# Tuning a minibinder against a clostridial thioredoxin-like protein

A leucine on a surface loop, with a methionine beside it, marks the binding site on this target, a thioredoxin-like fold domain-containing protein from Clostridia. An 80-residue minibinder lays two helices across that loop and the neighbouring helix.

Target sequence: MNIKVLGSGCMKCNKLEELVKEVVGEMGVDAKIEKITDIKEIAKTGILMTPGLVIDNEVKASGKLPSKAEVTQMITSVLAK

Starting binder: GPPPSSPEQRAVIRLYIRLAERMLRRARSVRAAREVVAQLAENVAEADPNYLETARRIARRLRGEDPRRVFREEKEVLLQ

Backbone model:
Amino acid sequence: MNIKVLGSGCMKCNKLEELVKEVVGEMGVDAKIEKITDIKEIAKTGILMTPGLVIDNEVKASGKLPSKAEVTQMITSVLAK
Amino acid sequence: GPPPSSPEQRAVIRLYIRLAERMLRRARSVRAAREVVAQLAENVAEADPNYLETARRIARRLRGEDPRRVFREEKEVLLQ
């Protein structure tokens, strides 16, 4: 499972990264977590609205900081595929 | 002043304009359209400091003008 946290140095982006690490740790999921801060790389993902959360190349959140429960559901949904 | 825009910066700005156009086609309210154009301005200024003043003008105009009109007119400036 590949998780990308997108945002150029914003506080919400840092909070999203920490939240994702927390949920992954609690669930015991084997995931690679990358923080993408380069505006050029963010544009290539097709996201305008940051913070962004991309799991296995699918955009799961954009422009809002999801809750812990929402992140858990997003990861659970990807695992059920 | 900042150095002239690079071709890579120009490409990123064009990509963000295309993304904003797509999101504006889907926006169902003035508030949603305003949020799209506001985010475009922030992203463009971060990608290319030559557009800092343009981004500030966009933000100011969004307080009182139709966001679709602001986008249409400022897109021309961004694509120079």

Every structure and binding outcome here is computed, not measured.

On binder helix 1, E8 and V12 rest against target K40, and L15 against A43. Binder Y16 touches target I39, A43 and L48 and hydrogen-bonds to the I39 backbone, while binder L19 and M23 cover target loop residues G46, L48 and M49. On helix 2, Q39 meets target L48 and M49, N43 touches target I39 and hydrogen-bonds to the L48 backbone, and E46 hydrogen-bonds to target S8.

## Step 1: Q39F/L40F

After Q39F/L40F, the binder is predicted to hold the target far more loosely than the starting design does. Binder Q39 lies against target L48 and M49, while binder L40 only grazes L48. The variant has no reliable placement. Two rings may be too bulky even for this greasy patch, though neither swap is tested alone.

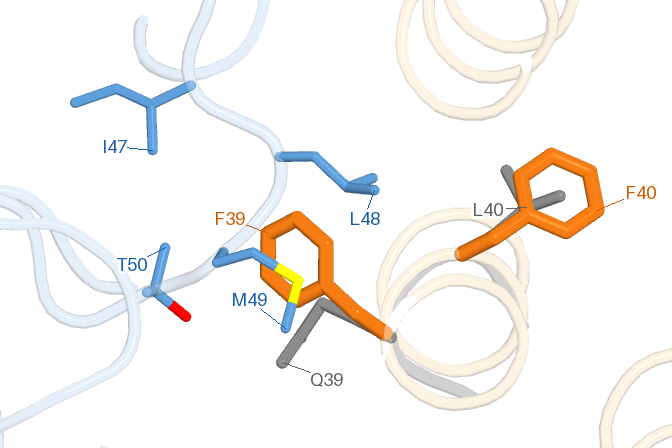
Q39F/L40F overlaid on the earlier pose near target L48 and M49, with old side chains gray, new ones orange and target residues blue. In every panel, a dashed line is a polar contact in that particular model; a bond that most other predictions lack is treated as absent in the text.

## Step 2: E8Q/E35D

With E8Q/E35D, the modelled binder holds the target much less firmly. Binder E8 leans on target K40, and E35 on helix 2 just brushes target M49. The new contacts are uncertain, but losing a negative charge beside a lysine is one possible cost.

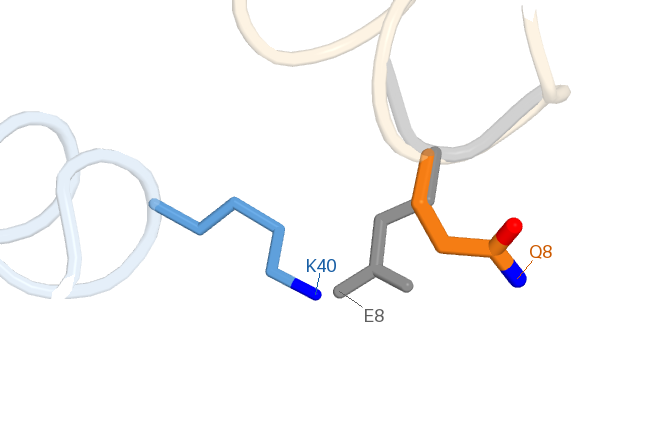
E8Q overlaid on the earlier pose beside target K40.

## Step 3: E8L

Compared with the starting design, the binder carrying E8L shows a large loss of predicted affinity. No dependable pose emerges. Leucine could still lie along the carbon stem of target K40, so the loss suggests that glutamate's charge matters, which also fits step 2.

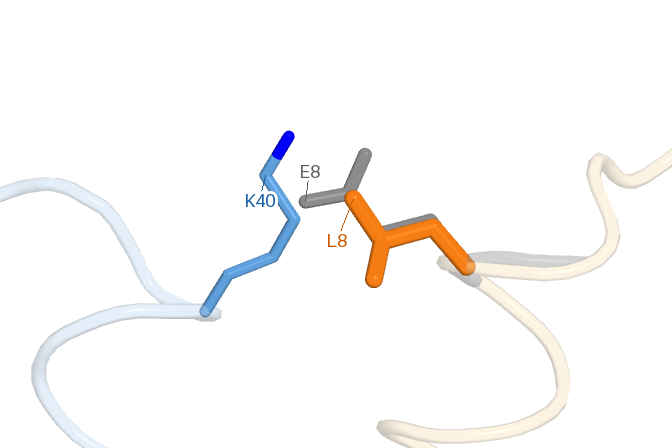
E8L overlaid on the earlier pose beside target K40.

## Step 4: E46Q/A47V

Given E46Q/A47V, the binder is expected to bind more readily. On helix 2, Q46 keeps the hydrogen bond to target S8 and adds contact with target I39. Binder V47 also settles against I39, which alanine hardly reached. Fuller burial of that isoleucine plausibly explains the gain, and both swaps are carried forward.

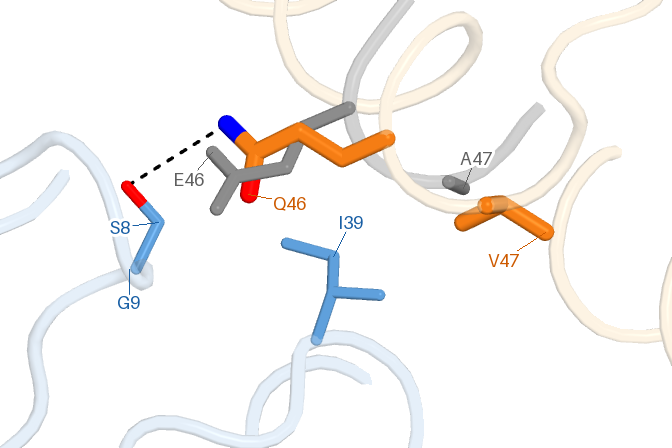
E46Q/A47V with target S8, G9 and I39.

## Step 5: Q46F

If you make Q46F in this binder, predicted binding drops sharply. Phenylalanine cannot supply glutamine's hydrogen bond to target S8, and it needs more room beside I39. Either could matter, as the variant cannot be placed with confidence.

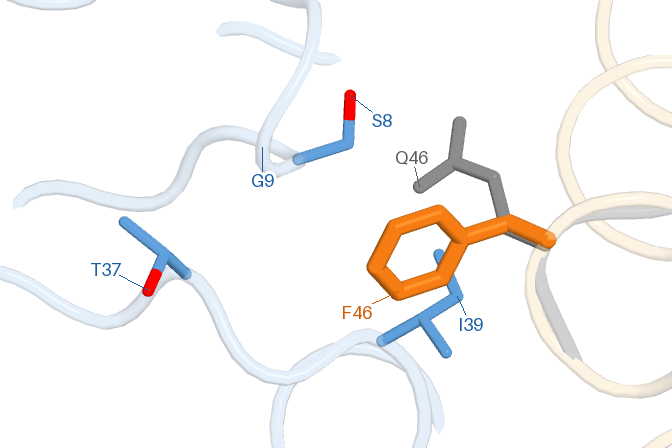
Q46F overlaid on the earlier pose near target S8 and I39.

## Step 6: L15E

After L15E, the binder is predicted to hold on about as tightly as the best design so far. Leucine's contact with target A43 dwindles to a graze with glutamate, suggesting that it contributes little. L15 stays.

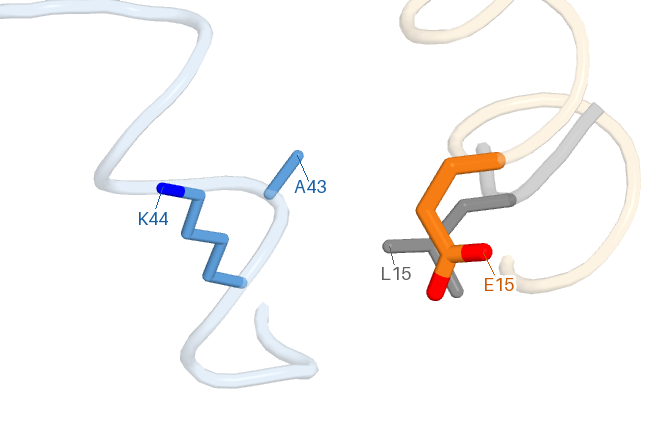
L15E with target A43 and K44.

## Step 7: L19Y

With L19Y, the computed grip on the target is far weaker. Binder L19 sits against target G46, and the tyrosine variant finds no convincing pose. Glycine lets a partner approach its backbone closely, perhaps too closely for a ring.

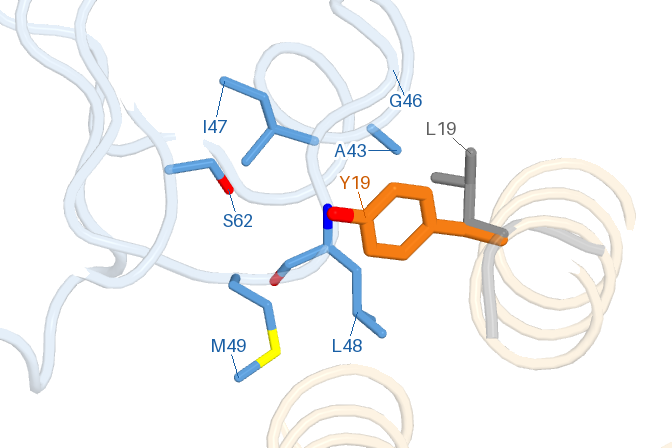
L19Y overlaid on the earlier pose near target A43, G46 and L48.

## Step 8: Q46Y

Relative to the best design so far, Q46Y brings a large loss of predicted affinity. Glutamine's contacts with target S8 and I39 give way to an uncertain placement. Tyrosine can hydrogen-bond yet fares like phenylalanine, which points to size or shape as the problem.

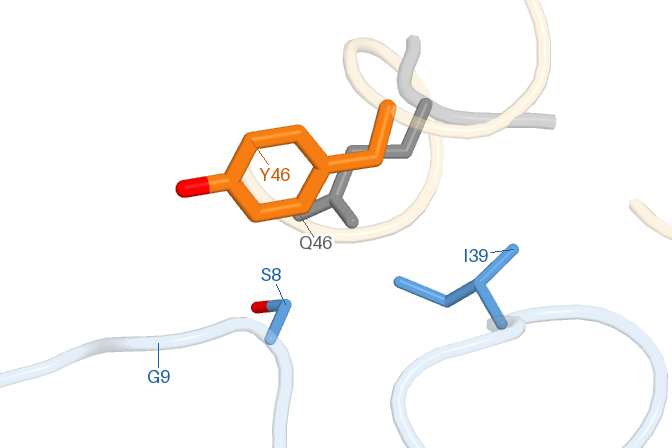
Q46Y with target S8, G9 and I39.

## Step 9: Y16I/Q46N

Carrying Y16I/Q46N, the binder is expected to bind much as before. Binder Y16 at this stage hydrogen-bonds to the backbones of target I39 and A43 and also covers L48, whereas isoleucine only skims all three. Binder N46 still touches I39 but loses the bond to target S8. Elsewhere, binder N43 loses its bond to target L48, and L19 gains contact with target A43.

These hydrogen bonds may be worth little overall, since polar groups must give up water to form them. Neither swap is kept.

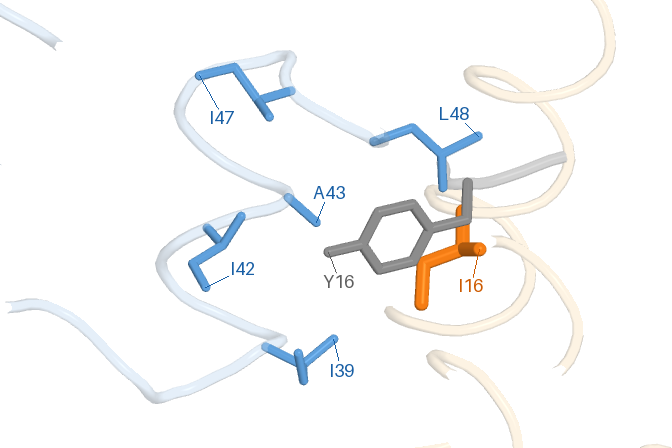
Y16I with target I39, A43 and L48.

## Step 10: L15D/V47W

Make L15D/V47W, and modelled binding falls steeply. The original residues touch target A43 and I39 respectively, and the variant has no trustworthy pose. Aspartate is a poor helix former and tryptophan may crowd I39, but their effects cannot be separated.

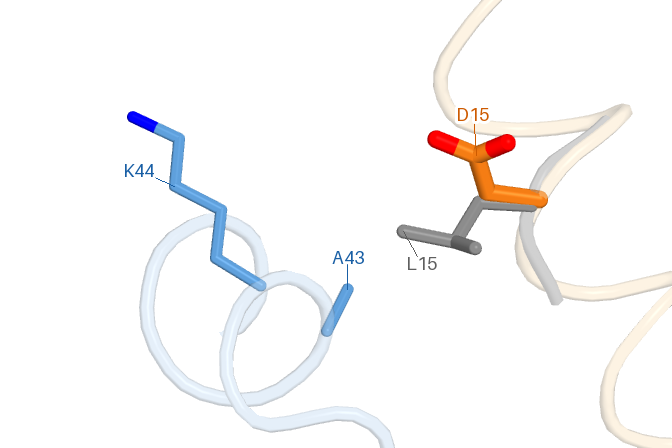
L15D overlaid on the earlier pose near target A43 and K44.

## Step 11: M23V/N43Y

After M23V/N43Y, the predicted hold is far looser than that of the best design so far. Binder M23 covers target L48 and M49, while N43 fits against target I39 and bonds to the L48 backbone. The new arrangement is unclear. Tyrosine may overfill asparagine's space, although valine could contribute too.

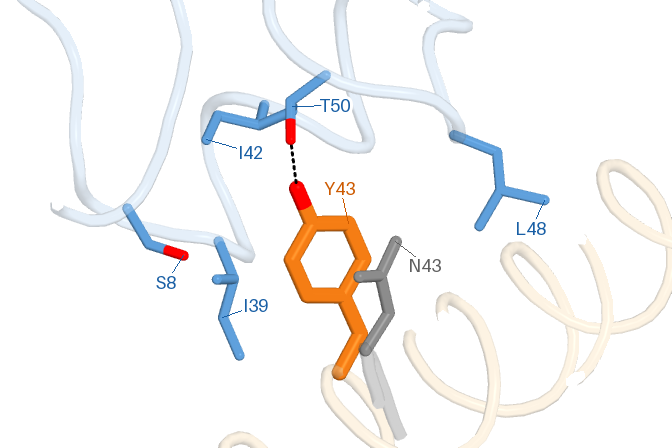
N43Y with target I39, L48 and T50.

## Step 12: L19G/N43F

With L19G/N43F, the binder is expected to hold much less firmly. Glycine removes the side chain that meets target G46 and can loosen a helix, while phenylalanine removes the amide that bonds to target L48. With no reliable pose, either swap remains a candidate.

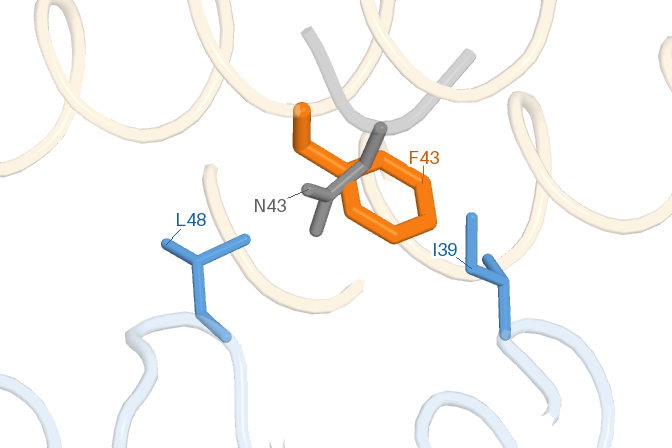
N43F with target I39 and L48.

## Step 13: M23D

Compared with the best design so far, the binder carrying M23D gains predicted affinity. Aspartate scarcely reaches target L48 and M49, which methionine covered, and binder N43 loses its bond to the L48 backbone. In exchange, binder L19 meets target I47, and binder R22 hydrogen-bonds to the backbone of target G46. Replacing methionine may let helix 1 settle differently against the loop, so look beyond the swapped residue when reading a result. M23D is carried forward.

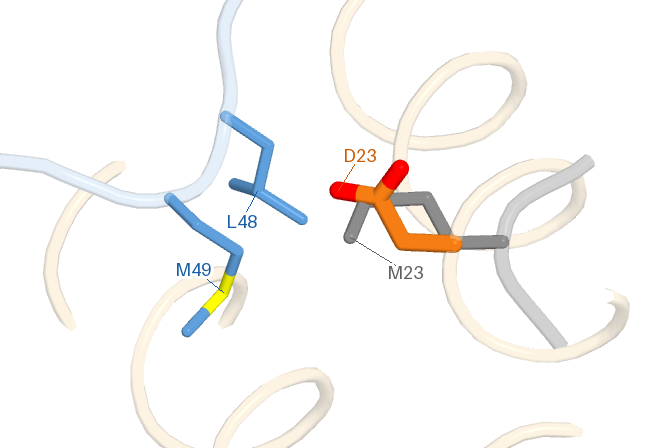
M23D with target L48 and M49.

## Step 14: Y16L/E76A

Given Y16L/E76A, the modelled binder binds more readily. Binder L16 gives up tyrosine's backbone hydrogen bonds and keeps only the contact with target I39. Binder E8 now forms a salt bridge with target K40, L19 reaches target A43, and Q39 hydrogen-bonds to target T50.

The smaller residue may allow closer seating. Position 76, on helix 4, has no lasting target contact before or after, but an indirect contribution is possible. Both swaps are kept.

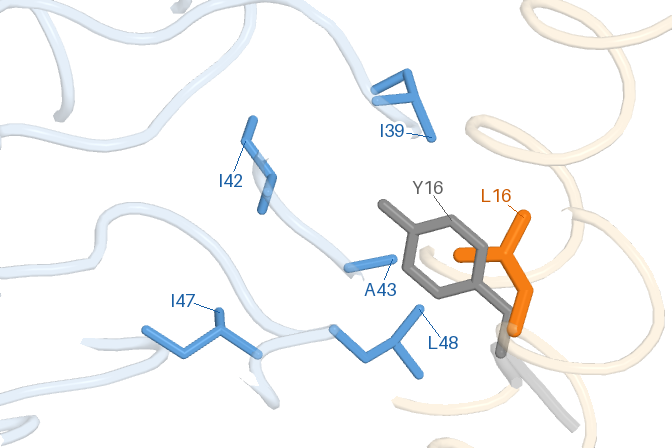
Y16L with target I39, A43 and L48.

## Step 15: R22F/L40F

If you make R22F/L40F, predicted binding goes down sharply. The first swap removes the group that bonds to target G46, and the second enlarges a residue that merely grazes target L48. The pose is uncertain. L40F has now appeared in two large losses, though never alone.

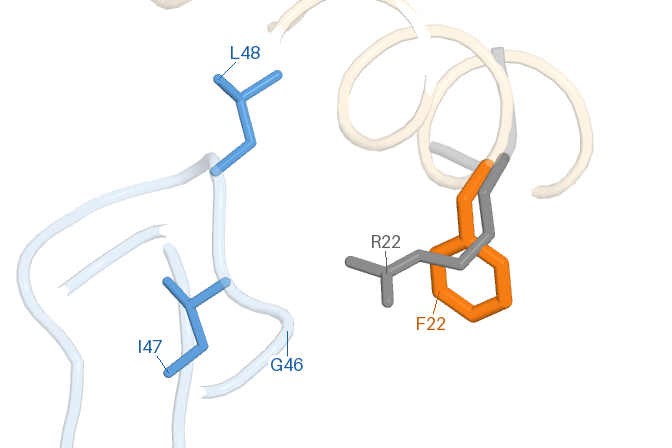
R22F overlaid on the earlier pose near target G46, I47 and L48.

## Step 16: L19V

After L19V, the binder is predicted to hold on far more loosely than the best design so far. Valine still touches target G46 and L48 but trades A43 for I47. On helix 2, V36 loses contact with target M49, and Q39 loses its bond to target T50. Leucine's reach appears to help seat both helices.

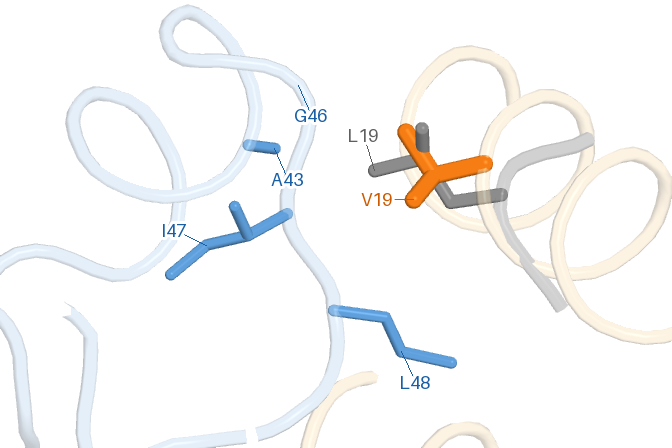
L19V with target A43, G46, I47 and L48.

## Step 17: I13V/D23E

With I13V/D23E, the computed hold is about as firm as before. Binder position 13 makes no persistent target contact either way. The longer E23 regains contact with target L48 and M49 without evident benefit, consistent with step 13. The design keeps I13 and D23.

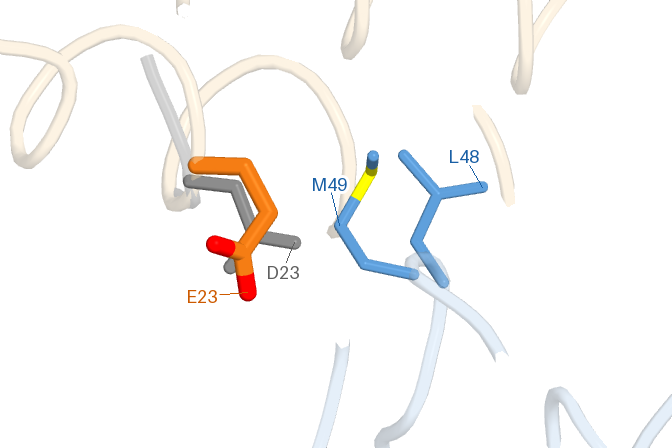
D23E with target L48 and M49.

## Step 18: L19Y/R22K

Against the best design so far, L19Y/R22K shows a large loss of predicted affinity. Binder L19 spans target A43, G46 and L48, and R22 bonds to the G46 backbone. The variant lacks a dependable pose. Tyrosine is the likelier cause, given step 7, while lysine's effect is unknown.

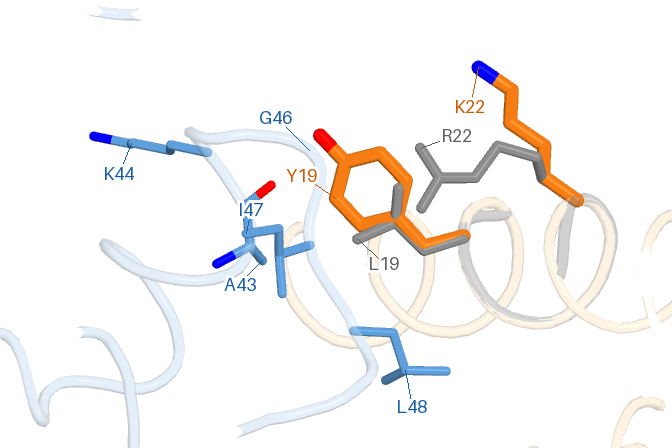
L19Y/R22K overlaid on the earlier pose near target A43, G46 and L48.

## The resulting design

The best design overall carries Y16L/M23D/E46Q/A47V/E76A. It is predicted to bind far better than the start, with a confidently modelled interface.

Final binder: GPPPSSPEQRAVIRLLIRLAERDLRRARSVRAAREVVAQLAENVAQVDPNYLETARRIARRLRGEDPRRVFREEKAVLLQ

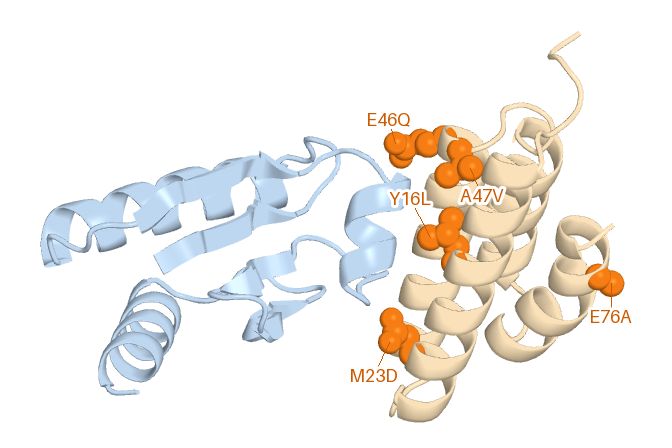
The final complex, with the target pale blue, the binder pale orange and side chains that differ from the start as orange spheres.

## What this target wants

The predictions favor modest aliphatic side chains at the centre: leucine at binder position 19 against target A43, G46 and L48, and binder L16 and V47 around target I39. Binder V12, V36 and N43 add contact with target K40, M49 and I39 respectively.

Around these, they favor polar partners: binder E8 for target K40, R22 for the G46 backbone, Q39 for T50, and an amide at binder position 46 beside I39. An acidic residue is preferred to methionine at binder position 23, and position 15 tolerates glutamate.

They disfavor removing the charge at binder position 8, replacing L19 with valine or tyrosine, and placing a ring at 46. Aromatics at binder positions 22, 39, 40, 43 and 47 also accompany large predicted losses, though only in paired swaps, so the case against each is less certain.